Engineer: The target is a bacterial hemerythrin-like domain-containing protein: MAIVCWDGSLKIGVEAVDAQHRYLFEIINNMQGKLALGHASEALLDGLDSMRTYARYHFETEEGLLEEQGYPELRAHRQAHQEFLEALERLSGQAASPELAHQALGFLLSWLAGHIQAMDGRYAPFLAERGVR

The starting binder is an antibody Fv: VH: QVQLQESGAELMKPGASVKLSCKTSGYNFTKYVMEWLKQRPGHGLEWVGEIFVQMVAEKYNEKFKGRATFTADTSSNMAYMQLSSLTTEDSAIYYCARVDYNSFKGIDYWGQGTSVTVSS VL: DIVMTQSPSSLSVSAGEKVTLSCKSSQSLVYYYDKKNYLAWYQQKPGQAPKLLIYGASTRASGVPDRFTGSGSGTDFTLTISSVQAEDLAVYYCQNTRFRPRTFGAGTKLELK

Backbone model:
């Protein structure tokens, strides 16, 4: 069983964004903890609800910053965010089970870490050049 | 039951700063957005901005950026708005207000409002 | 900033009349993700804070009487009061809840003849 920890390698260099990324990982860790205790339905339902809530707020923060600074790849970034939110809706529409909870956890971990490293990492120097901290 | 209790009326001079408070009870303060609004007679309602403690976020209407500052004390369930460099145009009723994690459901609970009067 | 335009600015009616209030936004309030309208209506009586009536353009908030009906989509929205009662005398505001700043209309004042 893997424990997911936010660490400095995921840091983007914008205080609000880094804090929000850290919180999204906390949601994933809470789901993993509940699943390890055999509370699969609670892990899934509460975790997907929390993720849907706070990921959307976070995406609005991020997209607002990028739009304000004229980030040229904003459209692609928004599309990735939209696809994630749609995936959360599809998972939420399925009957809760231990198997679905494991599937959801794996998806969330893979997507969030990969998205931060690849796509958020691409905008980090753009924002740094413009003094966004 | 959800309650937002705002501080009492303020009488201020131009150039001063004022700090308004909003005491929350009956819900998990950190999991909801707290909005601040301004209402002047004849100018309707204006959104000053929001604070979302759980997301470590503050967002301001550009009209108030640099003059308005939101803070919170989670141990006492208190939210604050400080407004600096007051002018007579800042004379208004200010509301704290609760919004769910997304804005779709609007403002479901309002404080009673704090009257601020700025006169020379 | 999204401009919210309400009409009329004031209305004088007799009890029992049907009234219709208009709210128009300068851009669509439909959010691409969920296809919902991010438009709210509030009622404000003298000396009181505003009270939520309608959210999502058409959903009544808890405890709001059936005579209040919200409708419309995109940029054009309507609040209808099917049979005005004395306690409905107030100022009514619409609000953009999609975009920041969360702008309000100037309000429509409803008065009794």

How does it sit?

Analyst: The structures and binding effects are all predictions, not measurements, and may be mistaken. Numbering is sequential along each chain; HC and LC mark the binder's heavy and light chains, and unprefixed residues are the target's.

The Fv lies across a helical surface. HC CDR-H2 covers an aromatic patch of Y23, Y54 and Y57, while the LC forms salt bridges with R56 and E60.

Engineer: HC E50 hydrogen-bonds to Y57, and HC K59 rests against that ring and bonds to T61. What's the binding verdict on HC E50L/K59F?

Analyst: Unfavorable: much weaker predicted binding. No reliable pose emerges. Neither hydrophobic side chain can supply the old hydrogen bonds, which may explain it.

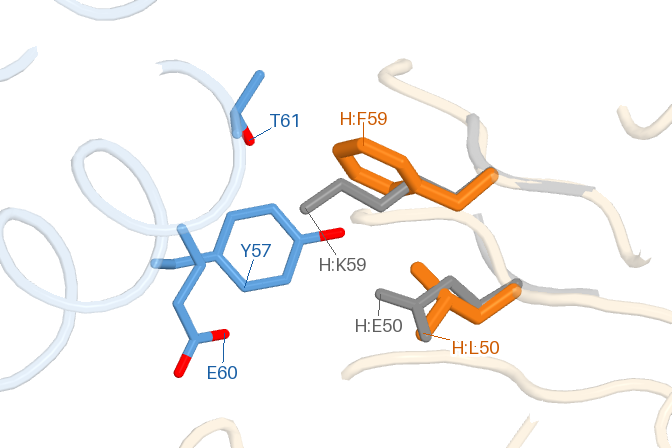
HC E50L/K59F is laid onto the parent's pose, with old side chains gray, new ones orange and target Y57, E60 and T61 blue. Each close-up shows one of several predicted models, with close polar atoms joined by dashes; only those that persist from model to model count as bonds in the text.

Engineer: HC F52 lies against Y54 and Y57, LC Y32 touches Q82, and LC D34 pairs with R56. Imagine HC F52W with LC Y32M/D34R. How would affinity compare?

Analyst: Predicted affinity is far lower than the parent's, and the placement is uncertain. Tryptophan could crowd the tyrosines and arginine could repel R56, but the trial cannot separate these effects.

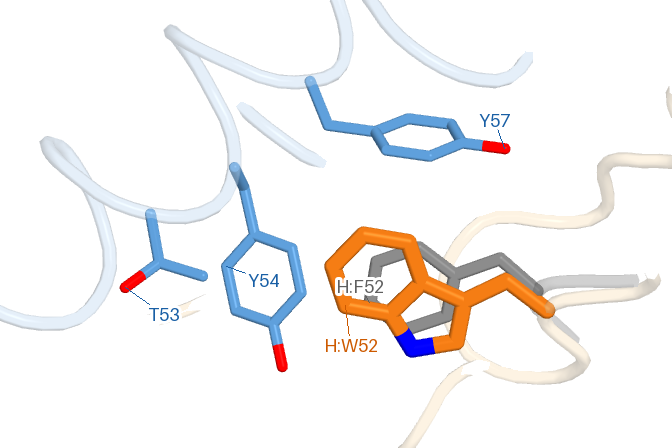
HC F52W is shown with target T53, Y54 and Y57.

Engineer: HC Q54 hydrogen-bonds to Y23 and touches Y54, while HC N102 leans on R56. Is HC Q54G/N102Q worth pursuing?

Analyst: Not for binding, which is predicted to be about unchanged. HC Q102 bonds to D49 and the HC T30 backbone to Y54, but glycine hardly reaches the tyrosines, and HC M55 loses its backbone bond to Q20. Gains and losses may cancel.

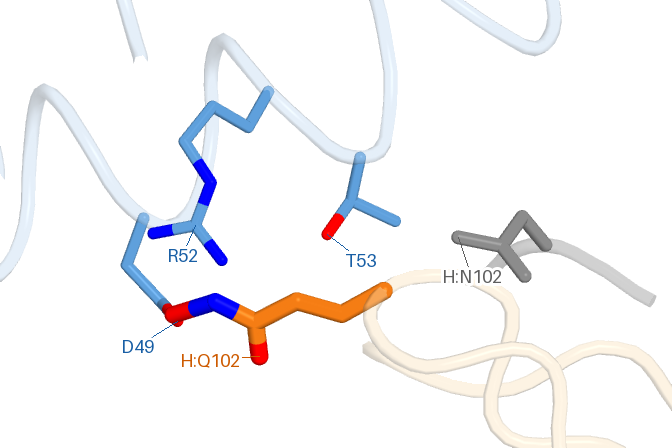
HC N102Q appears near target D49, R52 and T53, with the parent laid onto the new pose.

Engineer: What's the verdict on HC F52M/K59R, replacing the ring against Y54 and Y57 and the lysine bonded to T61?

Analyst: Unfavorable: weaker computed binding. Methionine still meets both tyrosines, but arginine only grazes E60 and T61. Losing the lysine's contacts with nothing in return may be the cost, though methionine could also fit less well.

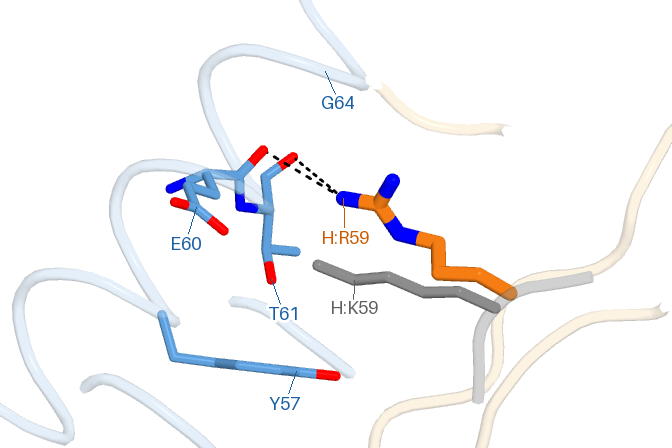
HC K59R is shown with target Y57, E60 and T61.

Engineer: Imagine HC E50D/F52I, shortening the acid bonded to Y57 and replacing that same ring. How would affinity compare?

Analyst: Modelled affinity is comparable, so the parent stays. Aspartate keeps the Y57 bond and isoleucine contacts both tyrosines. Some neighboring contacts shift, but an acid and a hydrophobic side chain apparently suffice here.

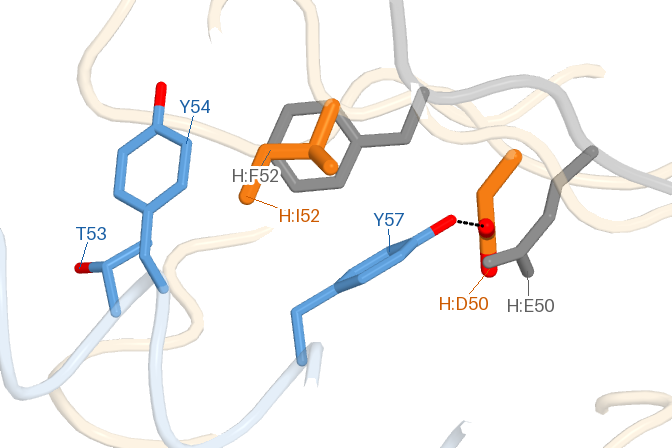
HC E50D/F52I is shown with target T53, Y54 and Y57.

Engineer: HC Q54 contacts Y23 and Y54, whereas HC K105 has no consistent partner. Is HC Q54G/K105R worth pursuing?

Analyst: Yes, it is predicted to bind better and becomes the parent. Glycine only brushes the tyrosines and arginine finds no stable contact, so their own contacts don't explain the gain. Elsewhere, the HC T30 backbone bonds to Y54 and HC K31 engages D49 and S50, while HC M55 loses some contacts. Removing the glutamine side chain may let CDR-H1 settle closer.

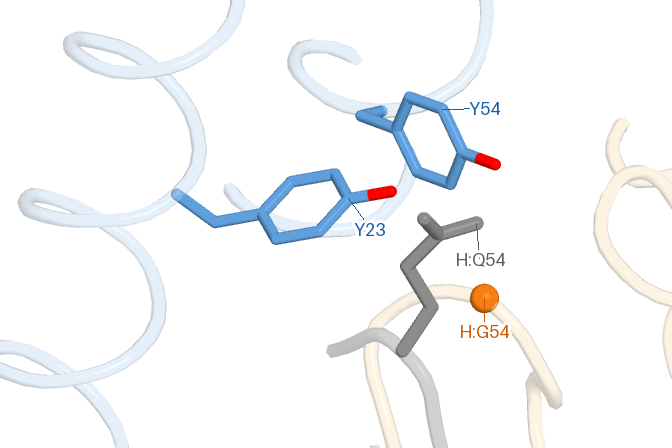
HC Q54G is shown with target Y23 and Y54.

Engineer: In this parent, HC N102 touches R56, HC G106 has no lasting contact, and LC Y32 hydrogen-bonds to E63 and R78. What's the verdict on HC N102Q/G106T with LC Y32R?

Analyst: Favorable: stronger predicted binding, and all three carry forward. HC Q102 hydrogen-bonds to D49, R52 and T53, and HC Y101 gains a bond to E60. HC T106 finds no steady partner, HC K59 loses its bonds, and LC R32 sits near the similarly charged R75. Glutamine's longer reach may help outweigh those costs, though no change is isolated.

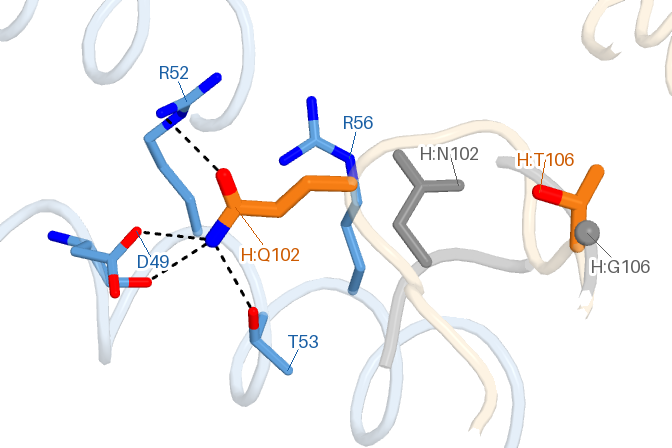
HC N102Q/G106T appears near target D49, R52, T53 and R56, with the parent laid onto the new pose.

Engineer: HC Y101 now lies against R56, Y57 and E60, and HC F52 against Y54 and Y57. How would affinity compare with HC F52I/Y101R?

Analyst: It is predicted to be far lower, with no trustworthy pose. Isoleucine is tolerated in the earlier pairing, so suspicion falls on arginine, which removes a ring and could put positive charge beside R56.

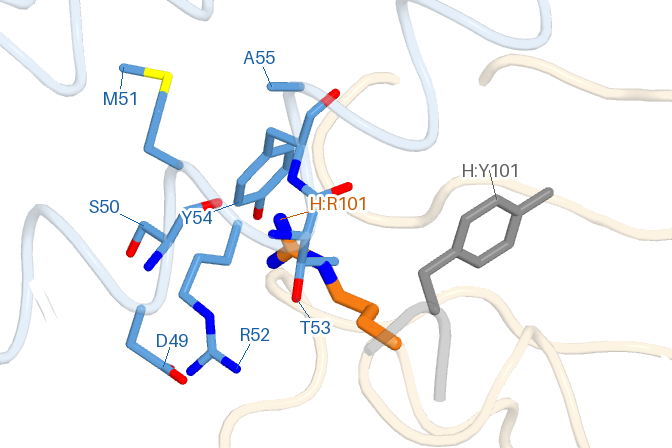
HC Y101R is laid onto the parent's pose beside target residues D49 through A55.

Engineer: Is HC F52K/Y101F worth pursuing? It replaces the ring against Y54 and Y57 and removes the hydroxyl from the tyrosine bonded to E60.

Analyst: No, it is expected to bind much worse. Lysine still touches both tyrosines, and phenylalanine meets Y57 and E60 without the hydrogen bond. Partly burying a charge among aromatic rings and losing that bond could both hurt.

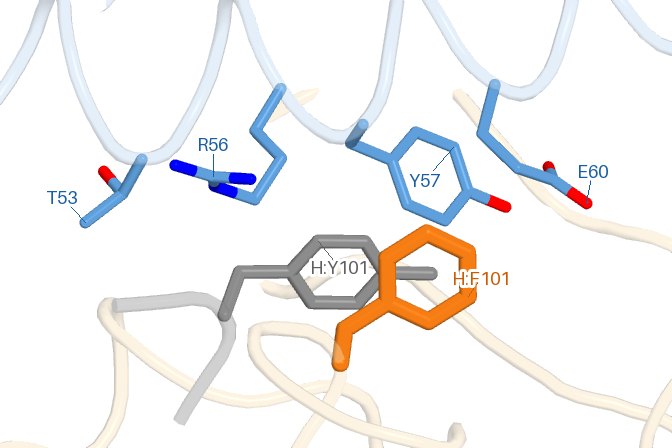
HC Y101F is shown with target T53, R56, Y57 and E60.

Engineer: LC R32 is near R75, and LC R100 pairs with E60. What's the verdict on LC R32E/R100K?

Analyst: Favorable: stronger computed binding, making this the parent. LC E32 forms a salt bridge with R75, while LC K100 preserves the one with E60. Turning repulsion into attraction is the likeliest reason, although lysine may contribute.

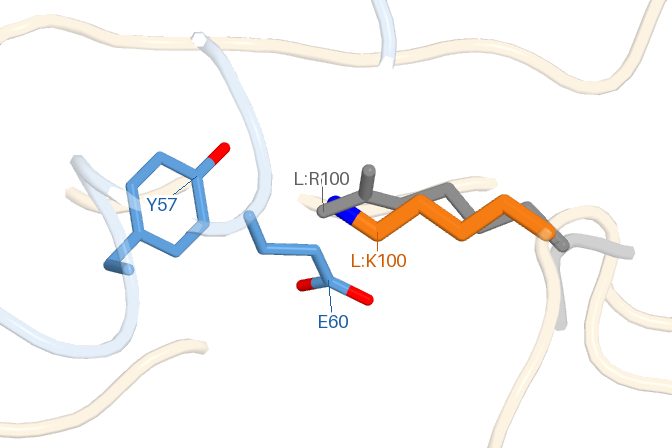
LC R100K is shown with target Y57 and E60.

Engineer: HC Y101 bonds to E60. LC Y31 bonds to E63 and touches R78, while LC Y33 bonds to R75 and lies along R78, Q79 and Q82. Imagine HC Y101S with LC Y31I/Y33F. How would affinity compare?

Analyst: Predicted affinity is far lower. Serine scarcely reaches R52 and R56. The two LC replacements keep some packing, but all three tyrosines' hydrogen bonds disappear, suggesting that hydrophobic contact alone serves this charged surface poorly.

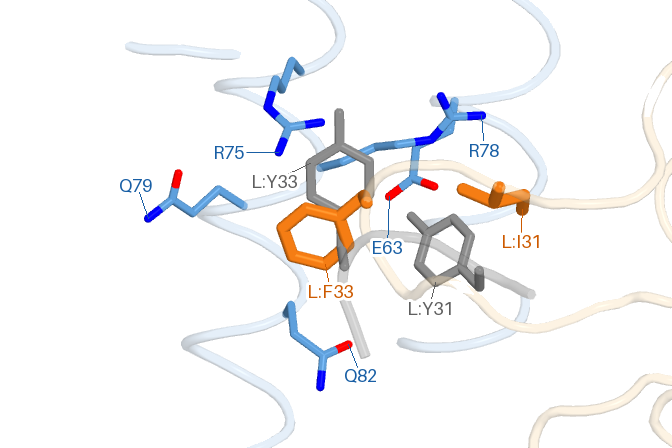
LC Y31I/Y33F is shown with target E63, R75, R78, Q79 and Q82.

Engineer: HC A57 and HC Y101 both touch target Y57, and the latter also contacts R56 and E60. Is HC A57G/Y101N worth pursuing?

Analyst: No, it is modelled to bind worse. Glycine makes little contact. Asparagine touches Y57 and finds backbone-mediated bonds with T53 and R56, but these probably cannot repay the reduced packing and lost E60 bond.

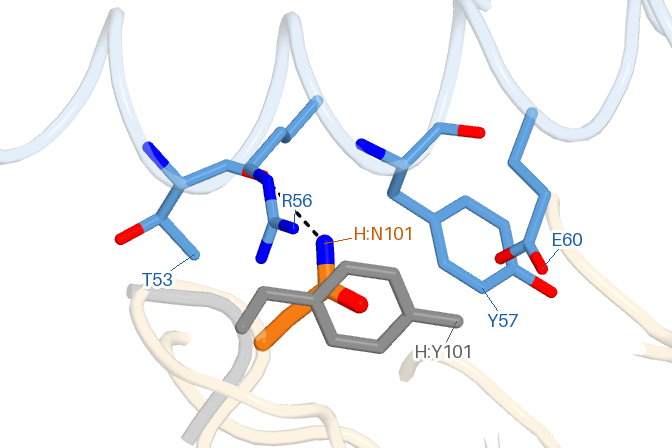
HC Y101N is shown with target T53, R56, Y57 and E60.

Engineer: HC V33 rests on Y57, HC G54 skims Y23 and Y54, and LC Y31 contacts E63 and R78. What's the verdict on HC V33I/G54Q with LC Y31D?

Analyst: Unfavorable: weaker predicted binding. Each replacement finds a partner: isoleucine touches Y57, glutamine bonds to Y23, and aspartate pairs with R78. However, the HC T30 bond to Y54 disappears, as does packing of HC E50 and HC M55 against Y57. The added HC bulk may displace its neighbors.

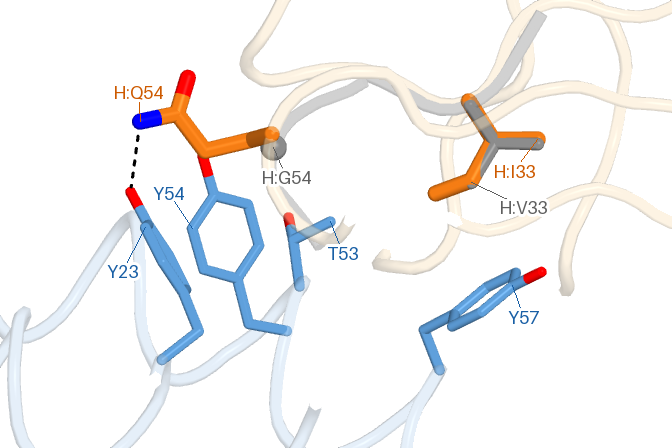
HC V33I/G54Q is shown with target Y23, T53, Y54 and Y57.

Engineer: The HC T30 backbone bonds to Y54, HC E50 bonds to Y57, and LC R102 pairs with E60. Imagine HC T30M/E50Y with LC R102N. How would affinity compare?

Analyst: Expected affinity is far lower, and no dependable pose shows why. Crowding beside Y57 and removing a positive partner of E60 are both plausible causes.

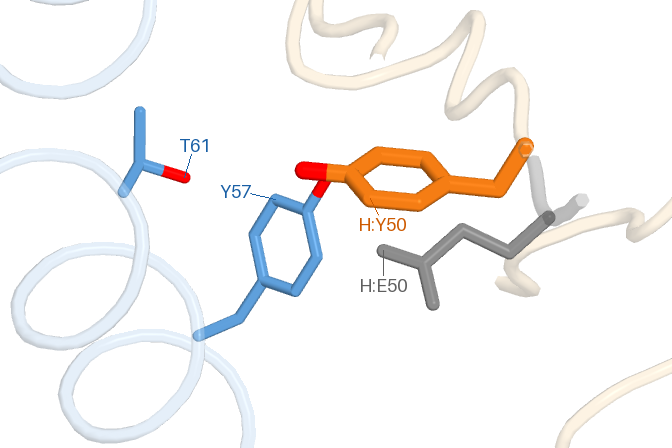
HC E50Y is shown with target Y57 and T61.

Engineer: Which design comes out best overall?

Analyst: The one carrying HC Q54G/N102Q/K105R/G106T and LC Y32E/R100K, predicted to bind far better than the start: VH: QVQLQESGAELMKPGASVKLSCKTSGYNFTKYVMEWLKQRPGHGLEWVGEIFVGMVAEKYNEKFKGRATFTADTSSNMAYMQLSSLTTEDSAIYYCARVDYQSFRTIDYWGQGTSVTVSS VL: DIVMTQSPSSLSVSAGEKVTLSCKSSQSLVYEYDKKNYLAWYQQKPGQAPKLLIYGASTRASGVPDRFTGSGSGTDFTLTISSVQAEDLAVYYCQNTRFKPRTFGAGTKLELK

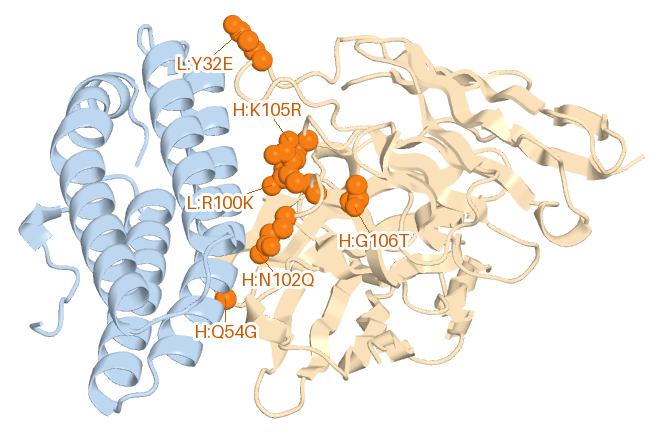
The final complex shows the target in pale blue and the binder in pale orange, with side chains that differ from the start as orange spheres.

Engineer: What does this target want from a binder?

Analyst: The predictions favor hydrophobic cover for Y54 and Y57, supplied by HC F52 and HC M55, with an acid at HC 50 bonding to Y57. Glycine at HC 54 seems to leave room for CDR-H1, and glutamine at HC 102 reaches D49, R52 and T53.

On the charged surface, they favor complementary partners: HC R105, LC K100 and LC R102 all pair with E60 in the final design, and LC E32 with R75. Tyrosines at HC 101, LC 31 and LC 33 provide both packing and hydrogen bonds.

Because the changes come in groups, individual preferences remain inferences. Still, the predictions argue against leucine or tyrosine at HC 50, charge or extra bulk at HC 52, and replacing HC Y101.